The target is a MerR family transcriptional regulator from an Alphaproteobacteria bacterium, or possibly one domain of it.

Target sequence: MIAFDELMRRFAELNAAELSRWVENRWVVPETATEEGGERWVFHEVDVARVELILDIRREFAVDDEALSLVLSLLDQVYSLRRQMRRLCDALEQQPPEIRDAIRRALPPASRET

Starting minibinder sequence: SDDVIFRLSAFFKLKDGTYLLIELEQYEDSLTMVLPYKGPKTEEEIREFGEKFKKVLLKRGKKLGEELDVEVEIDPDEKNEEFKKLVEEAEKQ

Structure prediction before any mutation:
């Protein structure tokens, strides 16, 4: 894990205002650590990899901020939905097959069934 | 099991004219990232993006105590009907 200033030194194209904006927009969500000098951000491996991904998306794909936000939202939703689906599947185990089938049909895949 | 539990997707048009769909298909213990694309980007460029996206997913899973196998697949655009419709709609605009 690394501090804010070390992260900026690792990535030459990253500046303090930009990184601060990403944290404010929750594109990167570092841990807040309390120390004798006050609070500061601590970046774990997942946070560093996320910064790398943001920089690569901007560099290679030239996407705007709206598209970038959507990509990052996909990352955030995977594990949240996995937990929600496990809870739903557990509840469904106690239901009749007709109810389970109706719920499965209503669940939203990428919605274009053909 | 082989059933898809959920799908997530996002569709983009890149500045170089490449259309890209990021489609995540979640199975019980695995996730398939399907990346249909059409345009100037090469398959290698799209795969590299997929591998970096996968890297972040795996690191987040490790932090959360989750185990997840992630597969990256590059689809031809003509086999993905959803992608074809999205491109057609975007080209009409």
């Amino acid at each position: 894990m690394i501090a804010f200033d070390e992260l900026m030194r690792r990535f030459a194209e990253l500046n303090a205002a930009e990184l601060s904006r990403w944290v404010e927009n929750r594109w990167v969500v570092p841990e807040t650590a309390t120390e004798e000098g006050g609070e500061r951000w601590v970046f774990h491996e997942v946070d560093v990899a996320r910064v790398e991904l943001i920089l690569d998306i901007r560099r290679e794909f030239a996407v705007d901020d709206e598209a970038l936000s959507l990509v990052l939202s996909l990352l955030d939703q995977v594990y949240s939905l996995r937990r929600q689906m496990r809870r739903l599947c557990d509840a469904l185990e106690q239901q009749p097959p007709e109810i389970r089938d109706a719920i499965r049909r209503a669940l939203p895949p990428a919605s274009r069934e053909t | 099991s082989d059933d898809v539990i959920f799908r997530l997707s996002a569709f983009f048009k890149l500045k170089d004219g490449t259309y890209l769909l990021i489609e995540l298909e979640q199975y019980e213990d695995s996730l398939t990232m399907v990346l249909p694309y059409k345009g100037p980007k090469t398959e290698e460029e799209i795969r590299e993006f997929g591998e970096k996206f996968k890297k972040v997913l795996l690191k987040r899973g490790k932090k959360l105590g989750e185990e997840l196998d992630v597969e990256v697949e590059i689809d031809p655009d003509e086999k993905n009907e959803e992608f074809k419709k999205l491109v057609e709609e975007a080209e009409k605009q």

All structures and changes in binding described here are predictions, and none has been measured.

## Step 1: Leu8 and Leu68

What happens with alanine in place of the binder's Leu8 and serine in place of Leu68? Leu8, on the first strand, touches the target's Gln77, Val78 and Leu81, while Leu68, in a loop, meets its Tyr79.

Result: The pair is predicted to weaken binding. Ala8 reaches only Gln77 and Ser68 makes no lasting contact, so lost nonpolar packing is a likely cause.

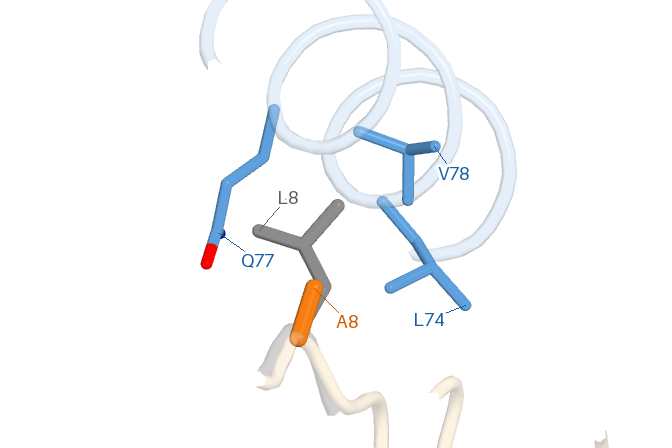
Alanine in place of Leu8 near the target's Leu74, Gln77 and Val78, with the old binder overlaid on the new pose (old side chain gray, new orange, target residues blue). Dashes in these pictures mark polar contacts in a single prediction; the text goes by what most predictions agree on, which may be fewer bonds.

## Step 2: Glu23 and Lys59

How does the starting binder fare with valine in place of Glu23 and proline in place of Lys59? Glu23, on the second strand, has no steady target contact. Lys59, in the first helix, touches the target's Val46 and Ala49 and forms a salt bridge with Glu45.

Result: The calculation strongly disfavors this variant and finds no reliable bound arrangement. Proline lacks a backbone amide hydrogen and may disrupt the helix, though valine could also contribute.

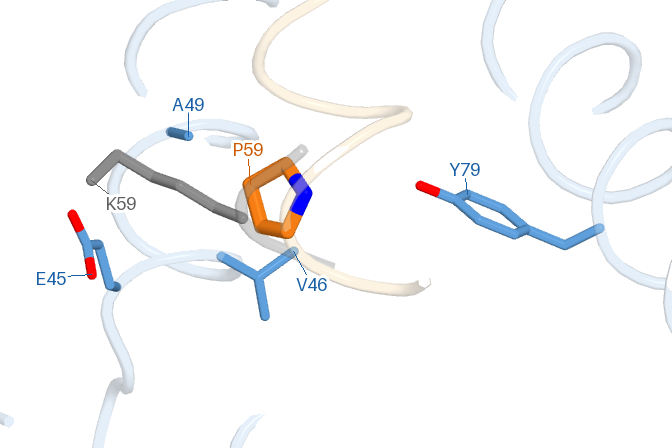
Proline in place of Lys59, with the target's Glu45, Val46, Ala49 and Tyr79.

## Step 3: Phe12 and Lys15

What does leucine do in place of both Phe12 and Lys15? From the first strand, Phe12 contacts the target's Ala67 and Val71. Lys15, in the following loop, touches its Ala62.

Result: This variant is predicted to bind better and becomes the best design so far. Both leucines keep the old partners, with Leu12 adding the target's Leu70 and Leu15 its Val63. Broader nonpolar contact may help, but the changes share the credit.

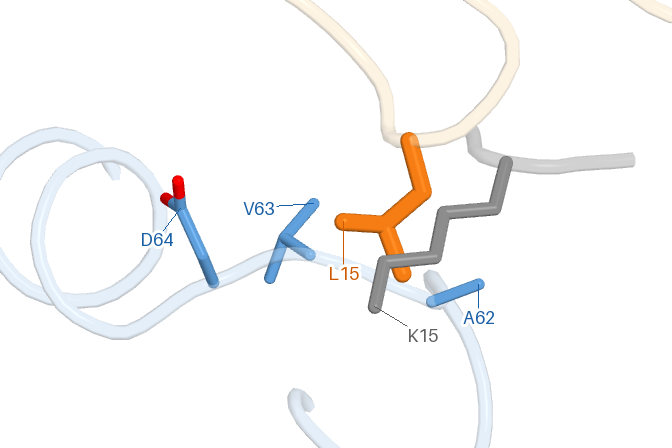
Leucine in place of Lys15, with the target's Ala62, Val63 and Asp64.

## Step 4: Leu58 and Glu67

What follows from glutamine in place of Leu58 and leucine in place of Glu67? The binder's helical Leu58 only grazes the target's Tyr79, and the backbone of loop residue Glu67 hydrogen-bonds to the target's Arg82.

Result: The design ranks about the same, and neither change is kept. Gln58 and Leu67 just brush those partners, suggesting that these side chains are peripheral.

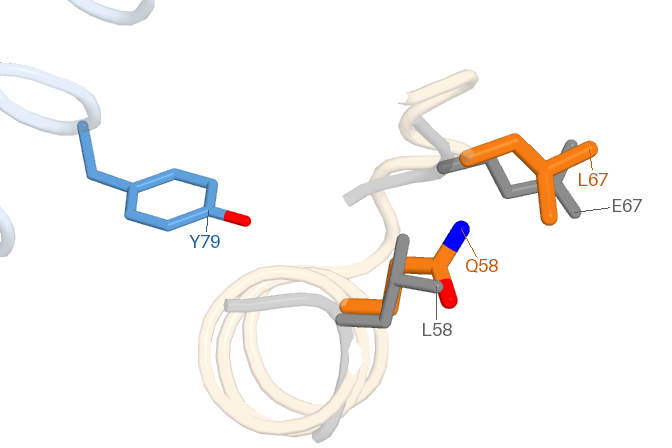
Glutamine in place of Leu58 and leucine in place of Glu67, with the target's Tyr79.

## Step 5: Phe49 and Leu57

How does the binder's first helix respond to tyrosine in place of Phe49 and arginine in place of Leu57? Phe49 rests against the target's Phe61. Leu57 contacts the target's Leu75 and Tyr79, with a backbone hydrogen bond to the latter.

Result: These changes are predicted to be very damaging, and no dependable pose emerges. Burying a charge beside the target's Leu75 could be costly, as could tyrosine's added hydroxyl.

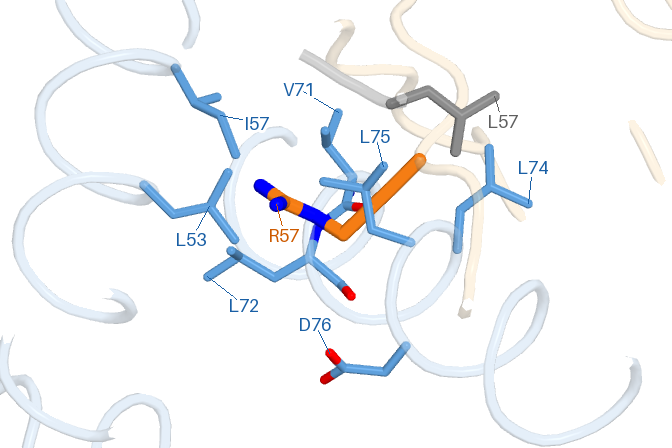
Arginine in place of Leu57, overlaid on the earlier pose, with target residues including Leu53, Val71, Leu74 and Leu75.

## Step 6: Leu8 and Ala10

What about arginine in place of Leu8 and methionine in place of Ala10? In the best design so far, both strand residues touch the target's Leu74, and Leu8 also meets Gln77, Val78 and Leu81.

Result: The variant ranks worse. Met10 adds the target's Leu70, while Arg8 hydrogen-bonds to Gln77 but loses Leu74 and Val78. A polar bond may be poor compensation for that nonpolar packing.

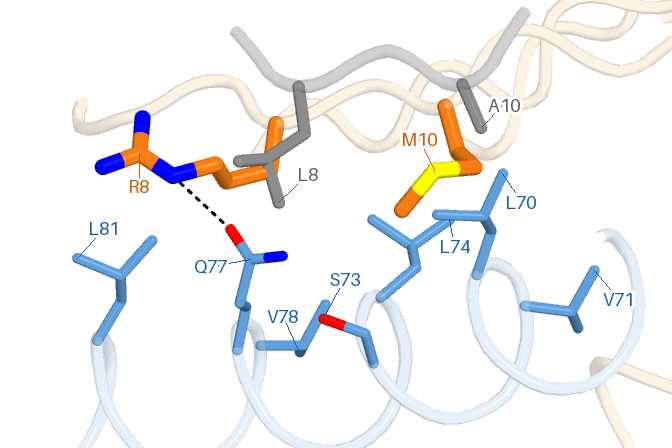
Arginine in place of Leu8 and methionine in place of Ala10, with target residues including Leu70, Leu74, Gln77 and Val78.

## Step 7: Leu8 and Leu68

What comes of tyrosine in place of Leu8 and isoleucine in place of Leu68? The binder's Leu8 lies against the target helix from Leu74 to Leu81, and Leu68 touches the target's Tyr79 and Arg82.

Result: Binding is predicted to weaken. Tyr8 retains leucine's partners, but Ile68 loses Tyr79, and the binder's Ile5, Phe6 and Gln26 lose contacts too. The larger ring may shift the sheet.

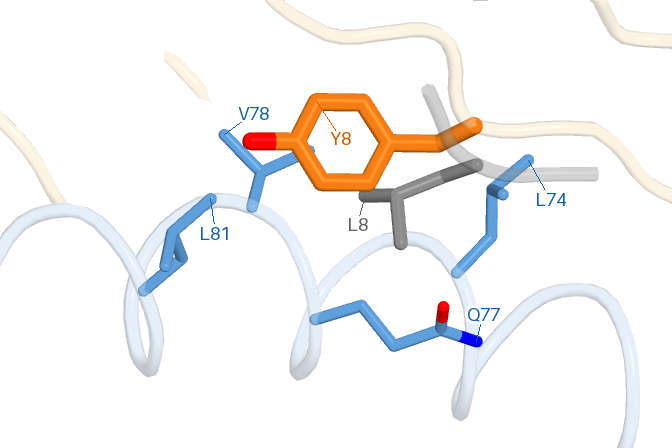
Tyrosine in place of Leu8, with the target's Leu74, Gln77, Val78 and Leu81.

## Step 8: Arg60 and Leu68

What is the effect of phenylalanine in place of Arg60 and valine in place of Leu68? The binder's helical Arg60 touches the target's Leu53 and Tyr79 and pairs with Asp76, but lies near the like-charged Arg50. Leu68 meets the target's Tyr79 and Arg82.

Result: The pair is predicted to be tolerated, with no gain, and is not kept. Phe60 sheds both salt bridge and repulsion and adds the target's Leu75, while Val68 loses Tyr79. These effects may cancel.

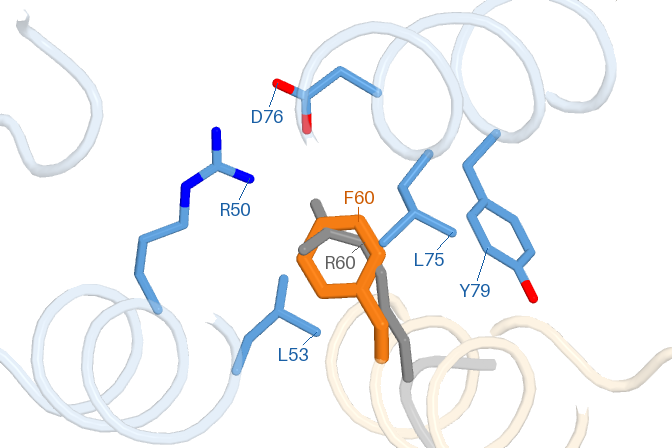
Phenylalanine in place of Arg60, with the target's Arg50, Leu53, Leu75, Asp76 and Tyr79.

## Step 9: Leu12 and Leu68

How do alanine in place of Leu12 and glutamate in place of Leu68 compare? Leu12 covers the target's Ala67, Leu70 and Val71, and Leu68 its Tyr79 and Arg82.

Result: The calculation disfavors them. Ala12 retains only Leu70, and Glu68 finds no stable partner despite the nearby arginine. Both sites probably lose useful nonpolar contact.

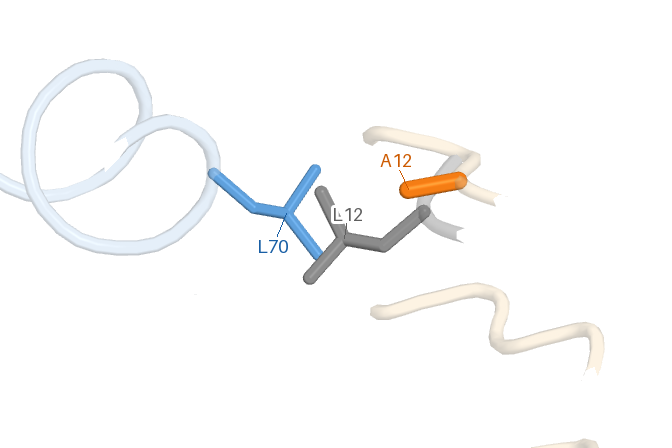
Alanine in place of Leu12 by the target's Leu70, with the old binder overlaid on the new pose.

## Step 10: Leu8 and Lys52

What happens with methionine in place of Leu8 and isoleucine in place of Lys52? Leu8 contacts the target's Leu74, Gln77, Val78 and Leu81. The binder's helical Lys52 touches the target's Phe61 and forms a salt bridge with Glu60.

Result: This design is predicted to bind worse. Met8 keeps the same partners, while Ile52 touches only Glu60. The lost salt bridge or methionine's greater flexibility could be responsible.

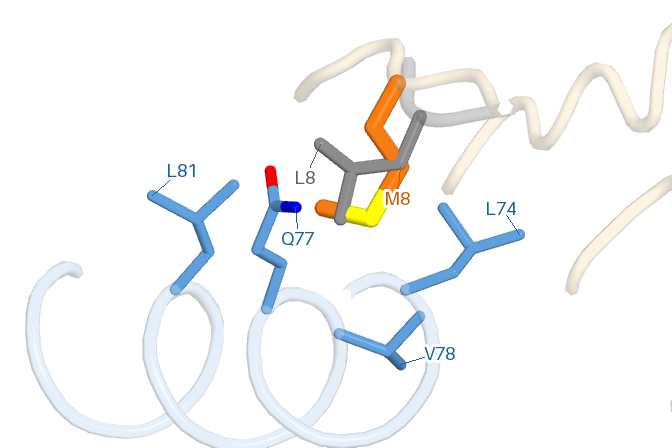
Methionine in place of Leu8, with the target's Leu74, Gln77, Val78 and Leu81.

## Step 11: Leu57 and Glu66

What does the binder make of asparagine in place of Leu57 and leucine in place of Glu66? Leu57 meets the target's Leu75 and Tyr79. Loop residue Glu66 touches that tyrosine and forms salt bridges with the target's Arg82 and Arg86.

Result: The changes are predicted to be damaging. Asn57 loses Leu75. Leu66 lies against the target's Arg82, Arg83 and Arg86, with a backbone hydrogen bond to Arg82, but cannot balance their charge. Either loss may matter.

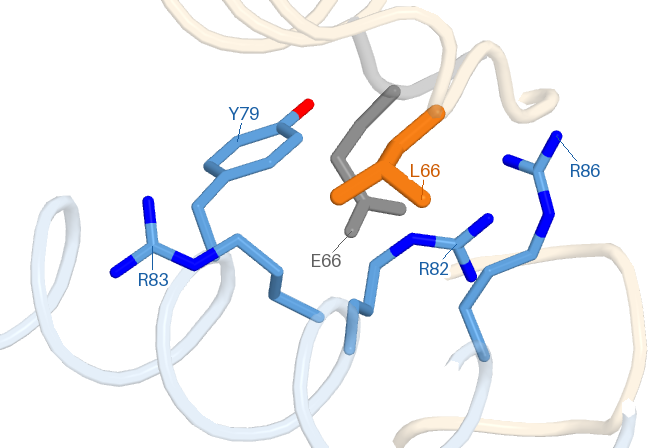
Leucine in place of Glu66 near the target's Tyr79, Arg82, Arg83 and Arg86, with the old binder overlaid on the new pose.

## Step 12: Leu8 and Phe49

How does methionine in place of Leu8 fare alongside isoleucine in place of Phe49? Leu8 sits against the target's Leu74, Gln77, Val78 and Leu81, and Phe49 against its Phe61.

Result: This combination ranks worse. Both new residues keep the old partners, so the contacts do not explain the outcome.

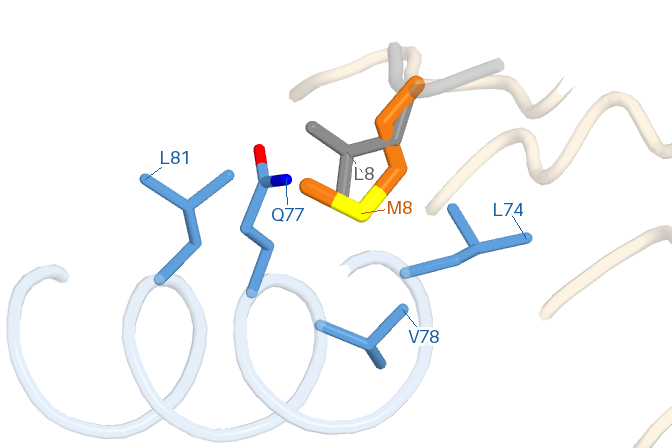
Methionine in place of Leu8, beside the target's Leu74, Gln77, Val78 and Leu81.

## Step 13: Leu15 and Thr32

What follows from lysine in place of Leu15 and serine in place of Thr32? Leu15 touches the target's Ala62 and Val63, while Thr32, on the binder's third strand, has no regular partner on the target.

Result: Predicted binding is essentially unchanged, and the best design so far stands. Lys15 keeps only Ala62, and Ser32 stays out of contact. Leucine at position 15 therefore seems dispensable.

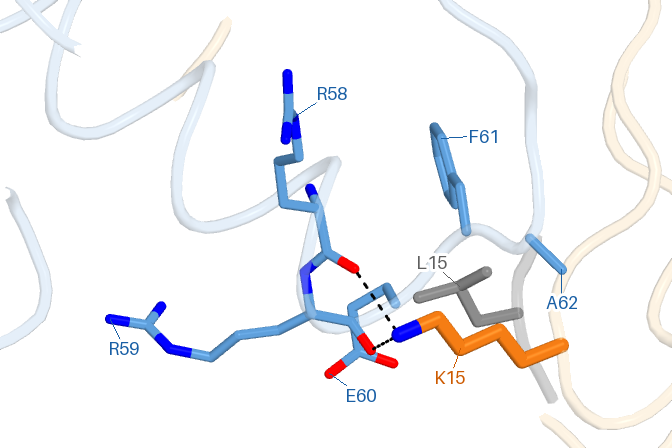
Lysine in place of Leu15 near target residues Arg58 to Ala62, with the old binder overlaid on the new pose.

## Step 14: Asp3 and Gln26

What about glutamate in place of Asp3 and phenylalanine in place of Gln26? Asp3, near the binder's N-terminus, touches the target's Ser111. Gln26, on the second strand, hydrogen-bonds to the target's Arg82.

Result: The variant ranks about level and is set aside. Glu3 meets the target's Ala110, and Phe26 its Val78, Leu81 and Met85. The new packing may be offset by the lost hydrogen bond and by contacts that the binder's Phe6 and Leu8 give up.

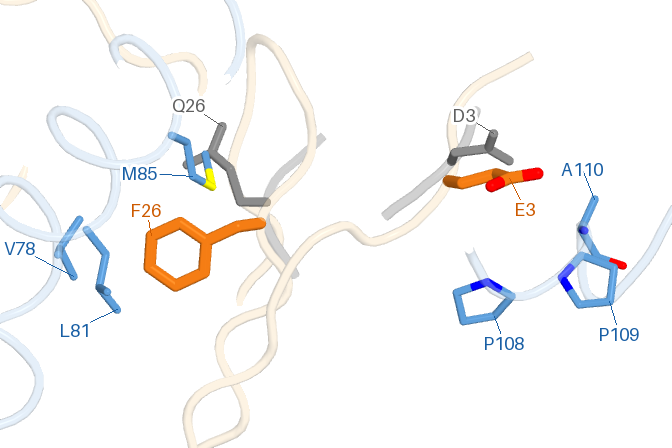
Phenylalanine in place of Gln26 and glutamate in place of Asp3 near the target's Val78, Leu81, Met85 and Ala110, with the old binder overlaid on the new pose.

## Step 15: Val56 and Pro76

What is the effect of isoleucine in place of Val56 and aspartate in place of Pro76? The binder's helical Val56 touches the target's Phe61, whereas its loop residue Pro76 makes no steady contact.

Result: The pair is predicted to strengthen binding, and both changes carry forward. Ile56 reaches the target's Asp56, Ile57 and Glu60 as well as Phe61, while the binder's Asp76 stays clear. Better filling by isoleucine is a plausible reason, though neither change is tested alone.

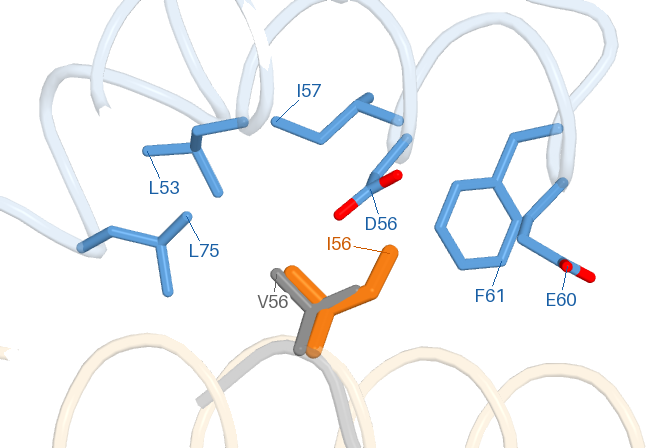
Isoleucine in place of Val56, with target residues including Asp56, Ile57, Glu60 and Phe61.

## Step 16: Leu12 and Leu15

What happens on restoring phenylalanine in place of Leu12 and lysine in place of Leu15? Leu12 contacts the target's Ala67, Leu70 and Val71. Leu15 touches its Ala62 and Val63, with a backbone-to-backbone hydrogen bond to Ala62.

Result: The calculation shows no clear preference, so the leucines stay. Phe12 exchanges Leu70 for Val63, and Lys15 keeps leucine's contacts while adding the target's Asp64. The advantage in step 3 apparently depends on the surrounding design.

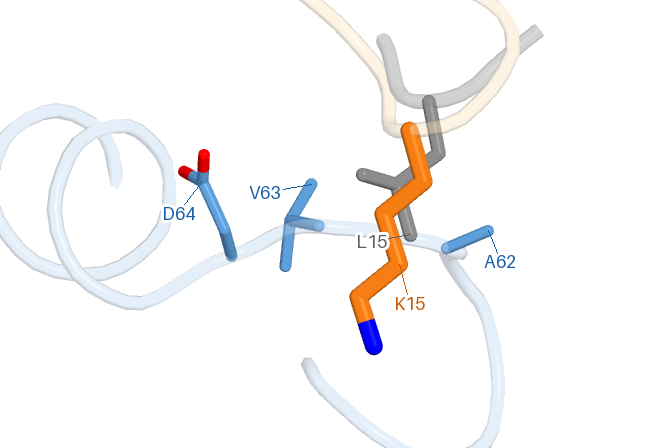
Lysine in place of Leu15, with the target's Ala62, Val63 and Asp64.

## Step 17: Asp3 and Glu66

How do proline in place of Asp3 and phenylalanine in place of Glu66 fare? Asp3 skims the target's Ala110 and Ser111. Glu66 touches the target's Tyr79 and pairs with Arg82 and Arg86.

Result: The design is predicted to bind worse. Pro3 remains marginal, and Phe66 contacts Tyr79, Arg82, Arg83 and Arg86 without salt bridges. As in step 11, this basic patch seems to prefer a negative charge.

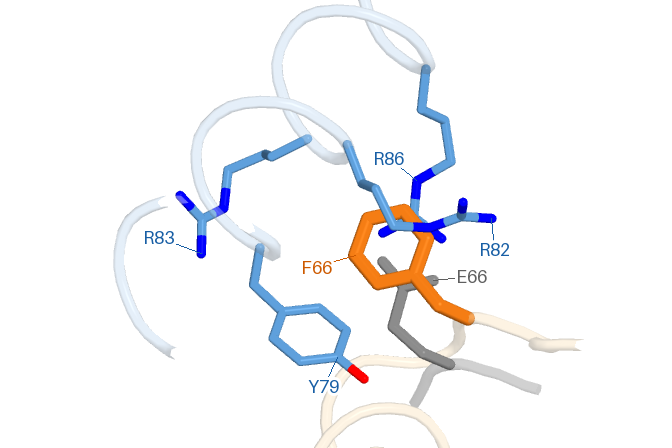
Phenylalanine in place of Glu66, with the target's Tyr79, Arg82, Arg83 and Arg86.

## Step 18: Arg60 and Leu68

What comes of tyrosine in place of Arg60 and proline in place of Leu68? The binder's Arg60 now touches the target's Leu53 and Tyr79, still close to Arg50 but without its earlier salt bridge. Leu68 meets the target's Tyr79 and Arg82.

Result: The calculation favors this pair, and both changes are kept. Tyr60 retains arginine's packing partners, adds the target's Ala49 and Arg50, and hydrogen-bonds to Arg50. Pro68 keeps leucine's partners. Exchanging repulsion for a hydrogen bond probably helps, and proline may steady the loop.

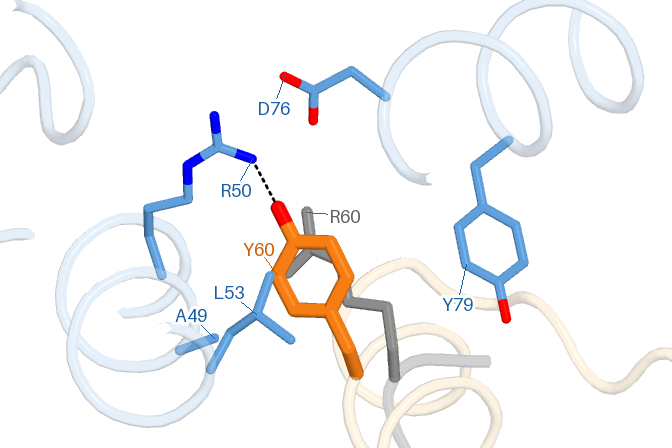
Tyrosine in place of Arg60, with the target's Ala49, Arg50, Leu53, Asp76 and Tyr79.

## What this target wants

The best design overall comes from step 18 and carries Leu12, Leu15, Ile56, Tyr60, Pro68 and Asp76. It ranks far better than the start, with a confidently predicted interface.

Final sequence: SDDVIFRLSAFLKLLDGTYLLIELEQYEDSLTMVLPYKGPKTEEEIREFGEKFKKILLKYGKKLGEEPDVEVEIDDDEKNEEFKKLVEEAEKQ

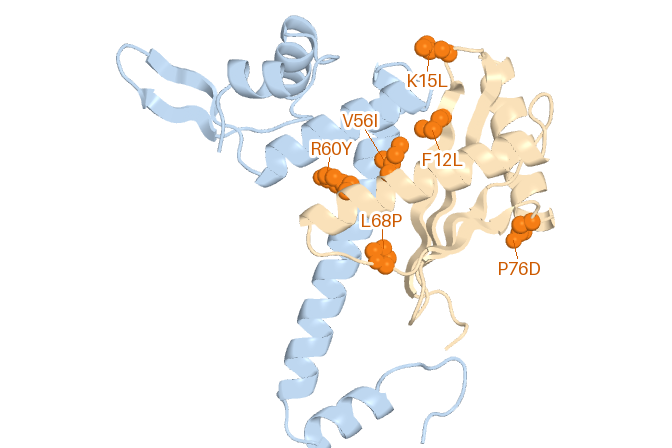
The final complex, with the target pale blue, the binder pale orange and the side chains that differ from the start as orange spheres.

The predictions favor nonpolar coverage of the target's helical surface, although paired changes leave individual contributions uncertain. On the binder's sheet, they favor leucine at position 8, against the target's Val78 and Leu81, since every variant replacing it ranks worse. Position 12 takes leucine or phenylalanine by the target's Ala67 and Val71. On the binder's helix, Phe49 and Ile56 cover the target's Phe61, and Leu57 meets its Leu75 and Tyr79.

Around that core, the calculation favors Tyr60 as a hydrogen-bond partner for the target's Arg50, Lys52 opposite its Glu60, and Glu66 opposite its Arg82 and Arg86. Position 68 appears to suit proline or leucine, both of which reach the target's Tyr79.

The predictions argue against shrinking positions 8 or 12 to alanine, putting polar side chains at 57 or 68, removing the negative charge at 66, and placing proline within the helix at 59.